The starting design is an antibody Fv that sits against helices and a connecting loop of a GST C-terminal domain-containing protein from Rotaria sordida. All structures and binding outcomes here are computed, and none is measured.

Target: MGTTPQEEALVMMLCEEAHDVRAKFRALCNKPNGGSDAEKNEFLATVLGVFFKQLDALLSKQNRKFAVSDEPTVADFLLYEYIDYCLSFDDEHKLLEQYPNVQQLLQQIQELPELKEYIATTHAQVPINIKSAKFGATVIKQK

Starting design: VH: EVQLVESGGGLVQPGGSLRLSCAASGFFSHSRSDHWVRQAPGKGLEWVASIRASDGKIYYADSVKGRFTISADTSKNTAYLQMNSLRAEDTAVYYCARRTVTPYFAYWGQGTLVTVSS VL: DIQMTQSPSSLSASVGDRVTITCRASQSISNRLAWYQQKPGKAPKLLIYSASRLQSGVPSRFSGSRSGTDFTLTISSLQPEDFATYYCQQIYNPPATFGQGTKVEIK

A model of the two together, with the target as the first chain:
Amino acid sequence: MGTTPQEEALVMMLCEEAHDVRAKFRALCNKPNGGSDAEKNEFLATVLGVFFKQLDALLSKQNRKFAVSDEPTVADFLLYEYIDYCLSFDDEHKLLEQYPNVQQLLQQIQELPELKEYIATTHAQVPINIKSAKFGATVIKQK
Amino acid sequence: EVQLVESGGGLVQPGGSLRLSCAASGFFSHSRSDHWVRQAPGKGLEWVASIRASDGKIYYADSVKGRFTISADTSKNTAYLQMNSLRAEDTAVYYCARRTVTPYFAYWGQGTLVTVSS
Amino acid sequence: DIQMTQSPSSLSASVGDRVTITCRASQSISNRLAWYQQKPGKAPKLLIYSASRLQSGVPSRFSGSRSGTDFTLTISSLQPEDFATYYCQQIYNPPATFGQGTKVEIK
């Protein structure tokens, strides 16, 4: 998993970007009214849409099965988890359908047996230590 | 492996009630929606109702509005269809289906038969 | 509600034939259309999503296309296991309506 310095750096960058998107999503959800429709639509258009555009472009430049390599890394599971949360605001997943490489990535990750194990962990977070052979670093996340 | 299992079908008289369950196992999705689709004997598929897990948003087909109620228990990963004021035309195999991050019904149960007759 | 008009209602074909099935939406639905295959006594199986994308594990002889509100499912070379009923479905807006189905029978 992420065996080169370049792959390890890309894993860390993707995890940090996913964390940033989730932080903005969580901030919106924690507003007193849970966020208005206008605020949700702005999040979709600016935060999530910009993230999808950048991620889709990254994926399109590569001949790799997953985000960083031909084998899944912790970045893939984190991307799946955080995008899945954000899709709660994407009515009928209409925004996601505009980004075919992101959609394909999520479909591939969804079918991995390792995702079941990742999800069964109640709280997952990307550790600094990405040396776990089974999961490439299990992320545990507070609710 | 991902599985959807329907239960609660059976024979019921017109005007009666029945409650269907759809138990899901194998994965989680916060953005998922659970759907009921029915198929009368020898007929095509008819979408019936849906519930979105994230906010509980519900939709019904016009043919069942006011008679059927969809609900979900996220802690049990289970969706329900309460069917009241049943009519003969409600006789069908009832399937549950799930949409996750991919927007289409990739997961279906095997169906449960509801027969409404005197 | 968005109506999905599917044609033909049935067709007969031989193994090796090219088969096309069409579905017309009563309004624009973008690419938010799926194709399903159903065999007797079984639940439907997703074949094509987003009008033209193959679901995992579906043979490449299946393809989908869109022209405006007209959608086509094509089987390039029919196989014995392809005799089934096919449905389109829109998921643009609830209710997520299905077409009436097309039964593909052996000639």
């Amino acid at each position: 998993m992420g065996t080169t310095p370049q792959e390890e750096a890309l894993v860390m960058m993707l995890c940090e970007e996913a964390h940033d998107v989730r932080a903005k999503f969580r901030a919106l959800c924690n507003k007193p009214n849970g966020g208005s429709d206008a605020e949700k639509n702005e999040f979709l258009a600016t935060v999530l849409g910009v993230f999808f555009k950048q991620l889709d472009a990254l994926l399109s430049k590569q001949n790799r099965k997953f985000a960083v390599s031909d084998e899944p890394t912790v970045a893939d599971f984190l991307l799946y988890e955080y995008i899945d949360y954000c899709l709660s605001f994407d009515d009928e997943h209409k925004l996601l359908e505009q980004y075919p490489n992101v959609q394909q990535l999520l479909q591939q990750i969804q079918e991995l047996p390792e995702l079941k194990e990742y999800i069964a962990t109640t709280h997952a977070q990307v550790p600094i230590n990405i040396k776990s052979a089974k999961f490439g670093a299990t992320v545990i996340k507070q609710k | 492996e991902v599985q959807l299992v329907e239960s609660g079908g059976g024979l019921v008289q017109p005007g009666g009630s029945l409650r269907l369950s759809c138990a899901a196992s194998g994965f989680f999705s916060h953005s998922r929606s659970d759907h009921w689709v029915r198929q009368a004997p020898g007929k095509g598929l008819e979408w019936v109702a849906s519930i979105r897990a994230s906010d509980g948003k519900i939709y019904y087909a016009d043919s069942v509005k006011g008679r059927f109620t969809i609900s979900a228990d996220t802690s049990k990963n289970t969706a329900y269809l309460q069917m009241n004021s049943l009519r003969a035309e409600d006789t069908a195999v009832y399937y549950c289906a799930r949409r996750t991050v991919t927007p289409y019904f990739a997961y279906w149960g095997q169906g449960t038969l509801v027969t409404v007759s005197s | 509600d968005i109506q999905m008009t599917q044609s033909p209602s049935s067709l007969s074909a031989s193994v090796g034939d090219r088969v096309t099935i069409t579905c017309r939406a009563s309004q624009s639905i973008s690419n938010r259309l799926a194709w399903y295959q159903q065999k007797p006594g079984k639940a439907p199986k997703l074949l094509i999503y987003s009008a033209s994308r193959l679901q995992s594990g579906v043979p490449s002889r299946f393809s989908g296309s869109r022209s405006g509100t007209d959608f086509t499912l094509t089987i390039s070379s029919l196989q014995p296991e392809d005799f089934a009923t096919y449905y389109c479905q829109q998921i643009y807006n609830p209710p997520a309506t299905f077409g009436q189905g097309t039964k593909v029978e052996i000639k």

Binder residues are marked HC (heavy chain) or LC (light chain), and unmarked residues are the target's. Numbering is sequential along each chain. HC S29, HC H30 and HC S31 gather around D84, while HC R52 and HC R99 form salt bridges with D91 and E92. HC V101 rests among Y80, D84, L87 and L106, and the light chain covers K94 and E97. Each candidate modifies the best design so far, and only improvements carry forward.

Does HC S29G + HC D55S give the target a stronger partner than the starting design? Yes, a stronger one is predicted, and both substitutions are kept. HC G29 gives up a hydrogen bond to D84, while HC S55 gains one to D91 where the aspartate had no steady contact. The pose shifts, bringing HC F27 against L115 and I119. Removing a negative charge near D91 plausibly helps, though neither substitution is tested alone.

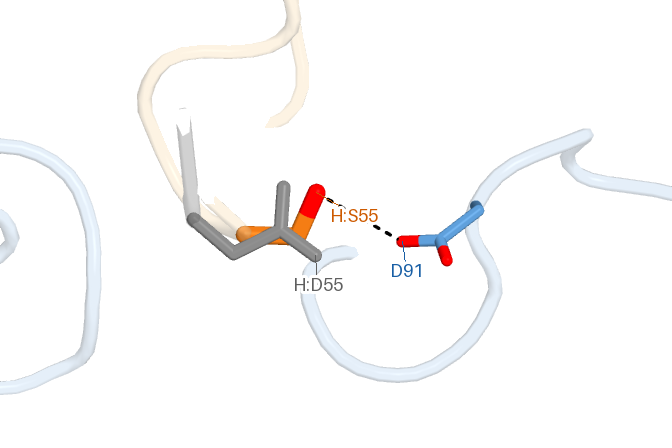
HC D55S beside D91, with the old binder laid onto the new pose, the old side chain gray, the new one orange and the target blue. Dashes in these pictures mark polar contacts in a single prediction; a bond that most other predictions lack is treated as absent in the text.

Does HC G56W + HC A106Q leave binding better or worse? Neither; predicted binding is about equal. HC position 56 stays out of steady contact. HC Q106 forms hydrogen bonds to Q107, Q110 and E111 that alanine lacked, but these may merely replace bonds to water.

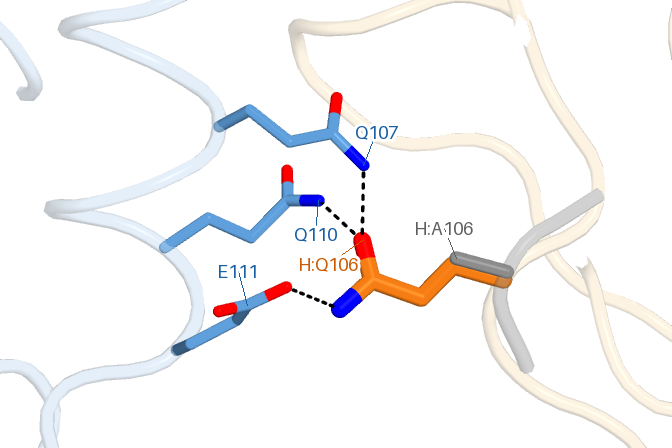
HC A106Q with Q107, Q110 and E111.

Can HC Y107F + LC S56D out-bind the best design so far? No, it is predicted to tie. HC F107 lies against Q110 as tyrosine did, suggesting that the hydroxyl is dispensable. LC D56 trades serine's hydrogen bond to E111 for a salt bridge with K65.

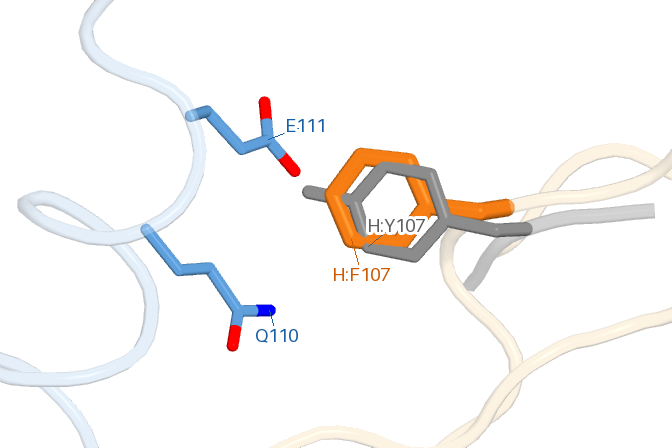
HC Y107F beside Q110 and E111.

Would you expect HC A53M + LC Y49N to help the binder engage? No, modelled engagement seems unaffected. HC M53 loses alanine's backbone hydrogen bond with A137. In the framework, LC N49 bonds to Q103, which tyrosine only grazed. Elsewhere LC R53 gains a bond to the P100 backbone and LC Q55 loses one to E111, so gains and losses may cancel.

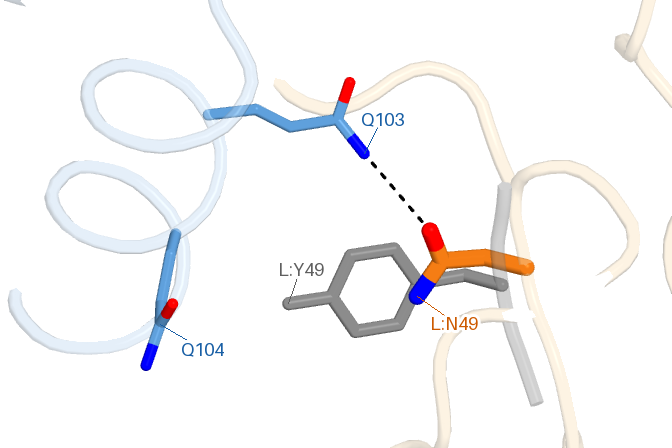
LC Y49N near Q103 and Q104.

Is HC G56P + HC Y107T a stronger or weaker binder than the best design so far? Weaker, by prediction. HC position 56 still has no steady contact, and HC T107 loses the ring's packing against Q110. HC S31 and HC R52 also shed some contact with D84 and D91, respectively. The missing ring or a proline-constrained CDR-H2 could be responsible.

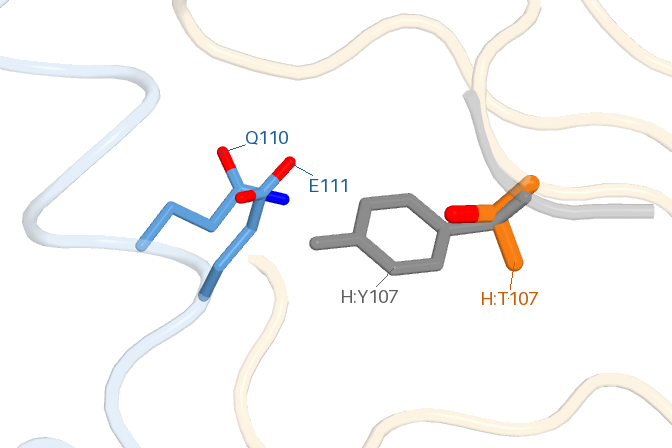
HC Y107T with Q110 and E111.

Does HC S55L + HC P103I make a stronger partner for the target? No, a weaker one is predicted. HC L55 replaces the hydrogen bond to D91 with packing against S88, F89 and D91. HC I103 presses on H93, which proline only brushed. Meanwhile HC R52 loses part of its hold on D91, so the added bulk may disturb better interactions than it creates.

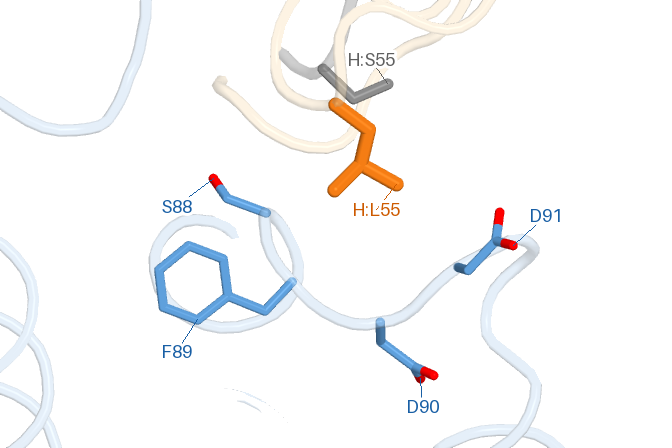
HC S55L among S88, F89, D90 and D91.

Is binding better or worse with HC P103F + LC S56H? Worse, as computed. HC F103 also leans on H93, and LC H56 touches E111 without serine's hydrogen bond. HC S31 loses its backbone bond to H93, and HC R52 its bond to the D91 backbone. Bulk at HC position 103 is again a suspect, though again it comes with another change.

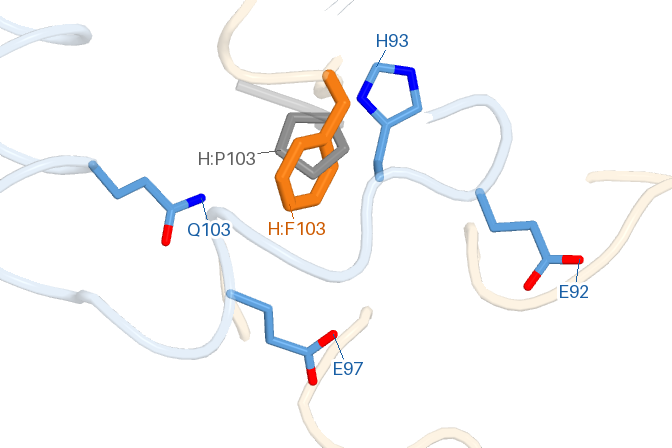
HC P103F with E92, H93, E97 and Q103.

Can HC S54D + LC I91Y bind more tightly than the best design so far? No, the prediction is a tie. HC D54 rests on S88 like serine, and LC Y91 skims E92 like isoleucine. The pose shifts and some contacts go, including the HC T102 hydrogen bond to Q107. The contacts do not explain why these losses are tolerated.

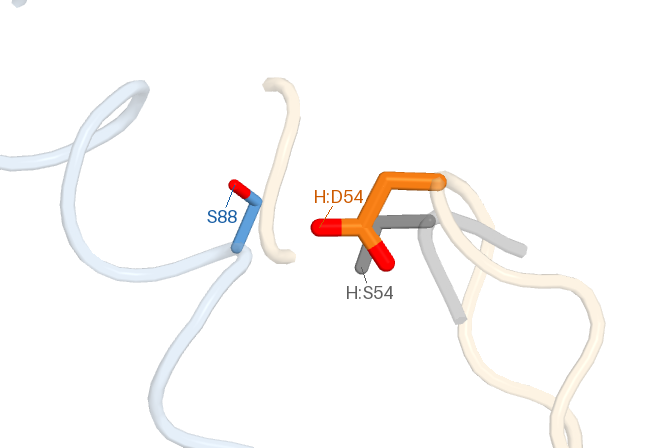
HC S54D against S88.

Should HC Y104I + LC Y92L help the binder engage the target? No, predicted engagement looks unchanged. HC I104 settles against Q107, whereas tyrosine only grazed Q103. LC L92, however, loses the packing and backbone hydrogen bond with K94. Closer heavy-chain packing may offset a looser light chain.

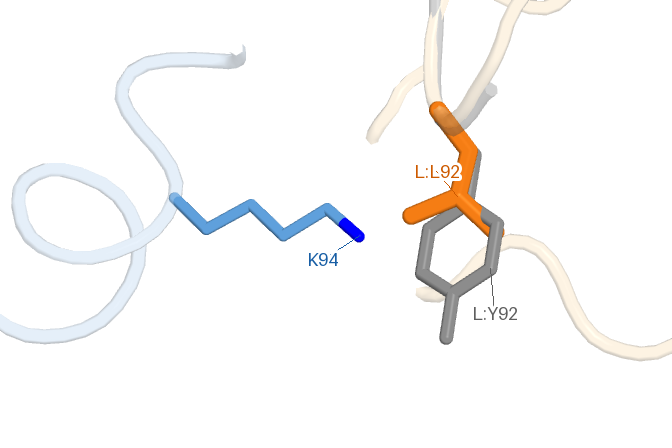
LC Y92L beside K94.

Is the HC S31N + LC Y49F candidate stronger or weaker? It is modelled as weaker. HC N31 keeps the backbone bond to D84 and adds a bond to the L87 backbone, but loses serine's other contacts with D84 and H93. LC F49 goes from glancing contact to packing against Q104 and Q107. The pose shifts and the HC R99 salt bridge with E92 breaks. Asparagine may be too long for serine's niche.

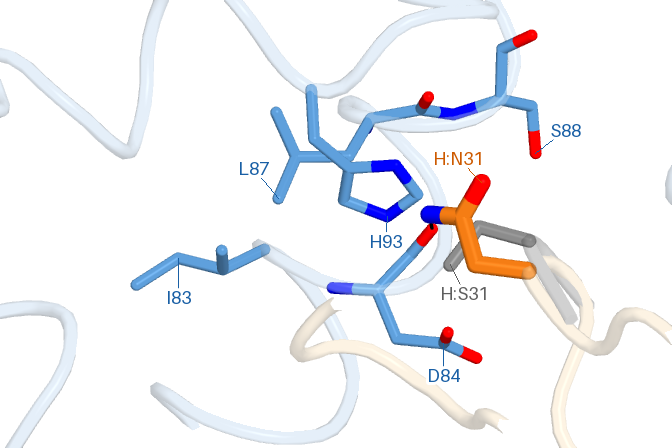
HC S31N among I83, D84, L87, S88 and H93.

Does the target gain a stronger partner from HC T102V + LC R32M? Yes, it is predicted to, and both substitutions carry forward. HC V102 gives up threonine's hydrogen bond to Q107 but keeps the packing against L106 and Q107 and adds Q103. LC M32 drops arginine's bonds to the E92 and H93 backbone while still lying along K94 and E97. Elsewhere HC P103 meets H93 and LC S50 bonds to E97. Nonpolar groups cost less to strip of water, which may favor either substitution.

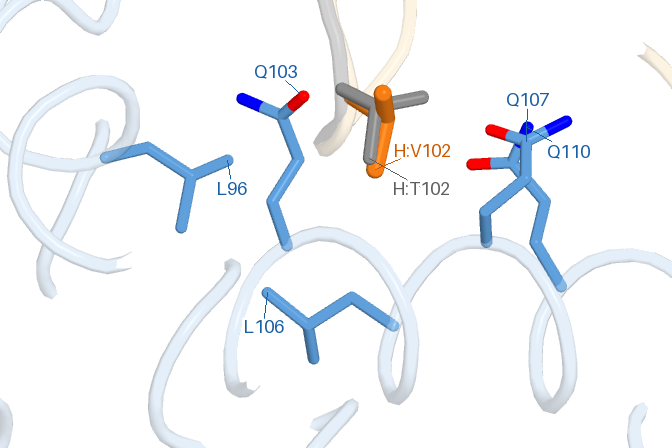
HC T102V with L96, Q103, L106, Q107 and Q110.

Does HC A53P + HC P103G bind better or worse than this new best design? Neither; computed binding looks about equal. HC position 53 has no steady contact before or after, and HC G103 retains little of proline's packing on H93. Shrinking this residue appears easier to accommodate than enlarging it.

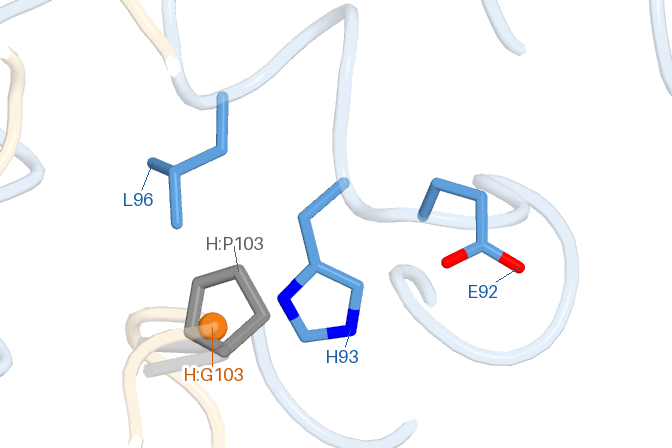
HC P103G near E92, H93 and L96.

Can HC V101W + HC Y104K out-bind the best design so far? No, it is predicted to fall far short. HC W101 reaches L87, H93, L96 and Q110, but loses valine's packing against Y80 and D84 and its backbone bond to H93. HC K104 loses tyrosine's hydrogen bond to E97. The pose shifts and the HC R52 salt bridge with D91 breaks, suggesting that tryptophan is too large here, although lysine may share the blame.

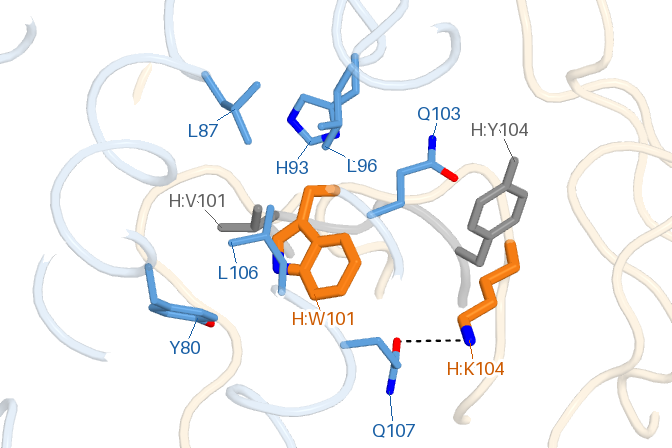
HC V101W + HC Y104K with Y80, L87, H93, L96, Q103, L106 and Q107.

Would you expect HC S31R + HC P103Y to aid engagement? No, it is expected to hinder it severely. HC R31 has no steady contact, forfeiting serine's hydrogen bonds to D84 and its packing against D84 and L87. HC Y103 spreads beyond H93 onto L87 and L96. Arginine probably cannot fit where serine did, and tyrosine may compete for the same space.

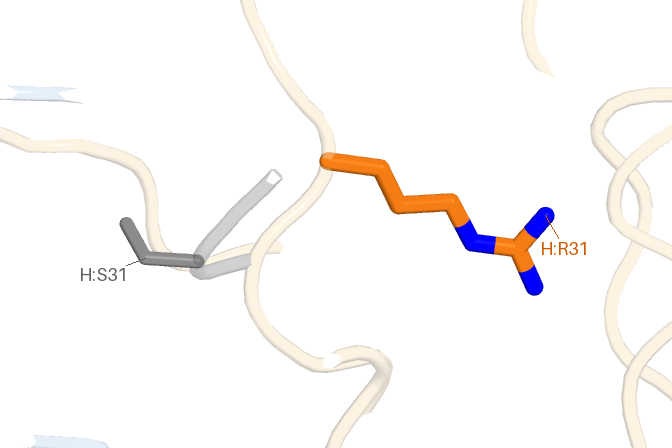
HC S31R, with the old binder laid onto the new pose and no target residue close enough to draw.

Does HC S31N + LC Y49N make a stronger or weaker binder? A weaker one, by prediction. HC N31 still touches D84 and L87 but again lacks serine's side-chain bond to D84. LC N49 swaps packing on Q103 for a hydrogen bond to Q107. Since LC Y49N appeared in an earlier tie, HC S31N is the likelier cause.

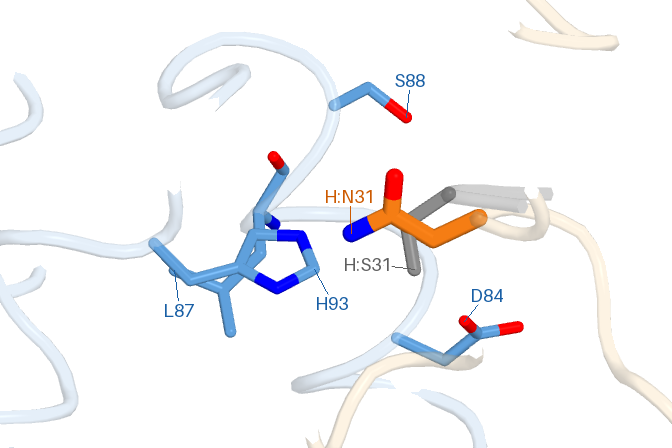
HC S31N beside D84, L87, S88 and H93.

Does HC G29Y + HC K57N offer the target a stronger partner? No, an equivalent one is predicted. HC Y29 lies against Y80, whereas glycine only brushed D84. HC N57 reduces lysine's salt bridge and packing with D91 to a hydrogen bond. The aromatic contact may compensate for the lost charge pair.

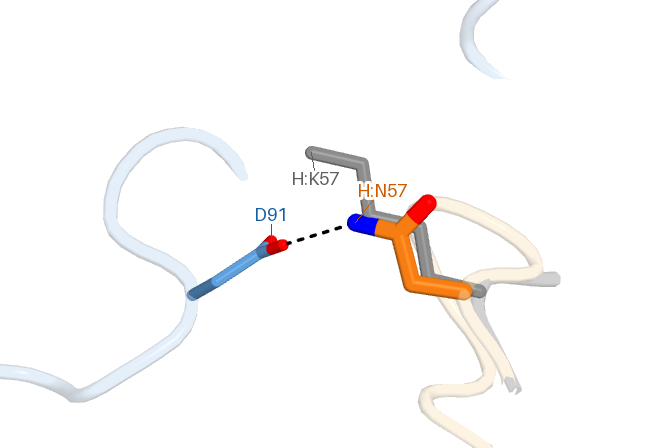
HC K57N beside D91, with the old binder laid onto the new pose.

Does LC R53L + LC I91L leave binding better or worse? Better, as predicted, and both substitutions are kept. LC L53 exchanges arginine's hydrogen bond to Q104 for packing across P100, Q103 and Q104, a proline ring and glutamine methylenes that should suit leucine. LC L91 hardly reaches E92, like isoleucine before it. Around Q110, HC F27 and HC Y107 gain contact while HC T100 loses a hydrogen bond. The contacts point toward LC R53L, but its effect is not isolated.

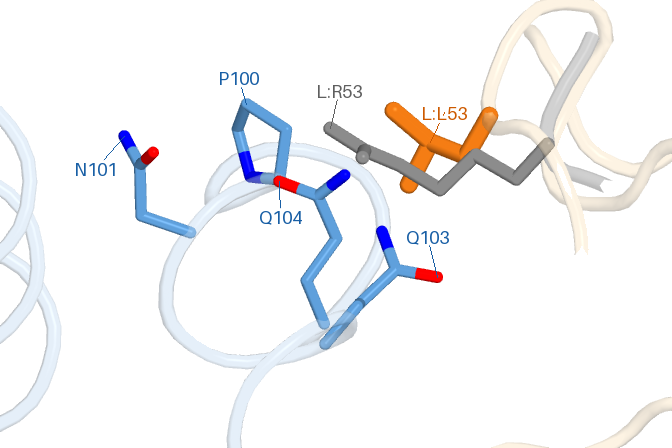
LC R53L with P100, N101, Q103 and Q104.

This candidate is the overall best. It carries HC S29G + HC D55S + HC T102V + LC R32M + LC R53L + LC I91L and is predicted to bind far better than the starting design, with a confidently modelled interface.

Final design: VH: EVQLVESGGGLVQPGGSLRLSCAASGFFGHSRSDHWVRQAPGKGLEWVASIRASSGKIYYADSVKGRFTISADTSKNTAYLQMNSLRAEDTAVYYCARRTVVPYFAYWGQGTLVTVSS VL: DIQMTQSPSSLSASVGDRVTITCRASQSISNMLAWYQQKPGKAPKLLIYSASLLQSGVPSRFSGSRSGTDFTLTISSLQPEDFATYYCQQLYNPPATFGQGTKVEIK

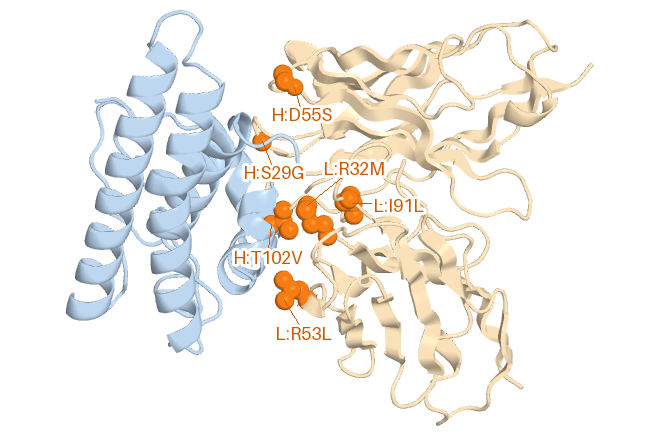
The final complex, with the target pale blue, the binder pale orange and side chains that differ from the start as orange spheres.

The predictions favor compact residues at the center of this interface: serine at HC 31 to hydrogen-bond with D84, valine at HC 101 against Y80 and L106, and proline or glycine at HC 103 beside H93. Around the acidic D91 and E92, they favor keeping the positive charges of HC R52 and HC R99, with HC K57 in support and a small neutral residue at HC 55. Along the surface from K94 to Q107, they favor modest nonpolar side chains such as HC V102, LC M32 and LC L53, though each arrived as part of a pair. Aromatic rings complete the modelled interface, with HC F27 against Y80, L115 and I119, and tyrosine or phenylalanine at HC 107 against Q110.

The predictions argue against enlarging HC 31, HC 101 or HC 103. They also give little reason to add hydrogen bonds at the rim for their own sake, or to gain packing at the expense of the central contacts with D84, D91 and H93.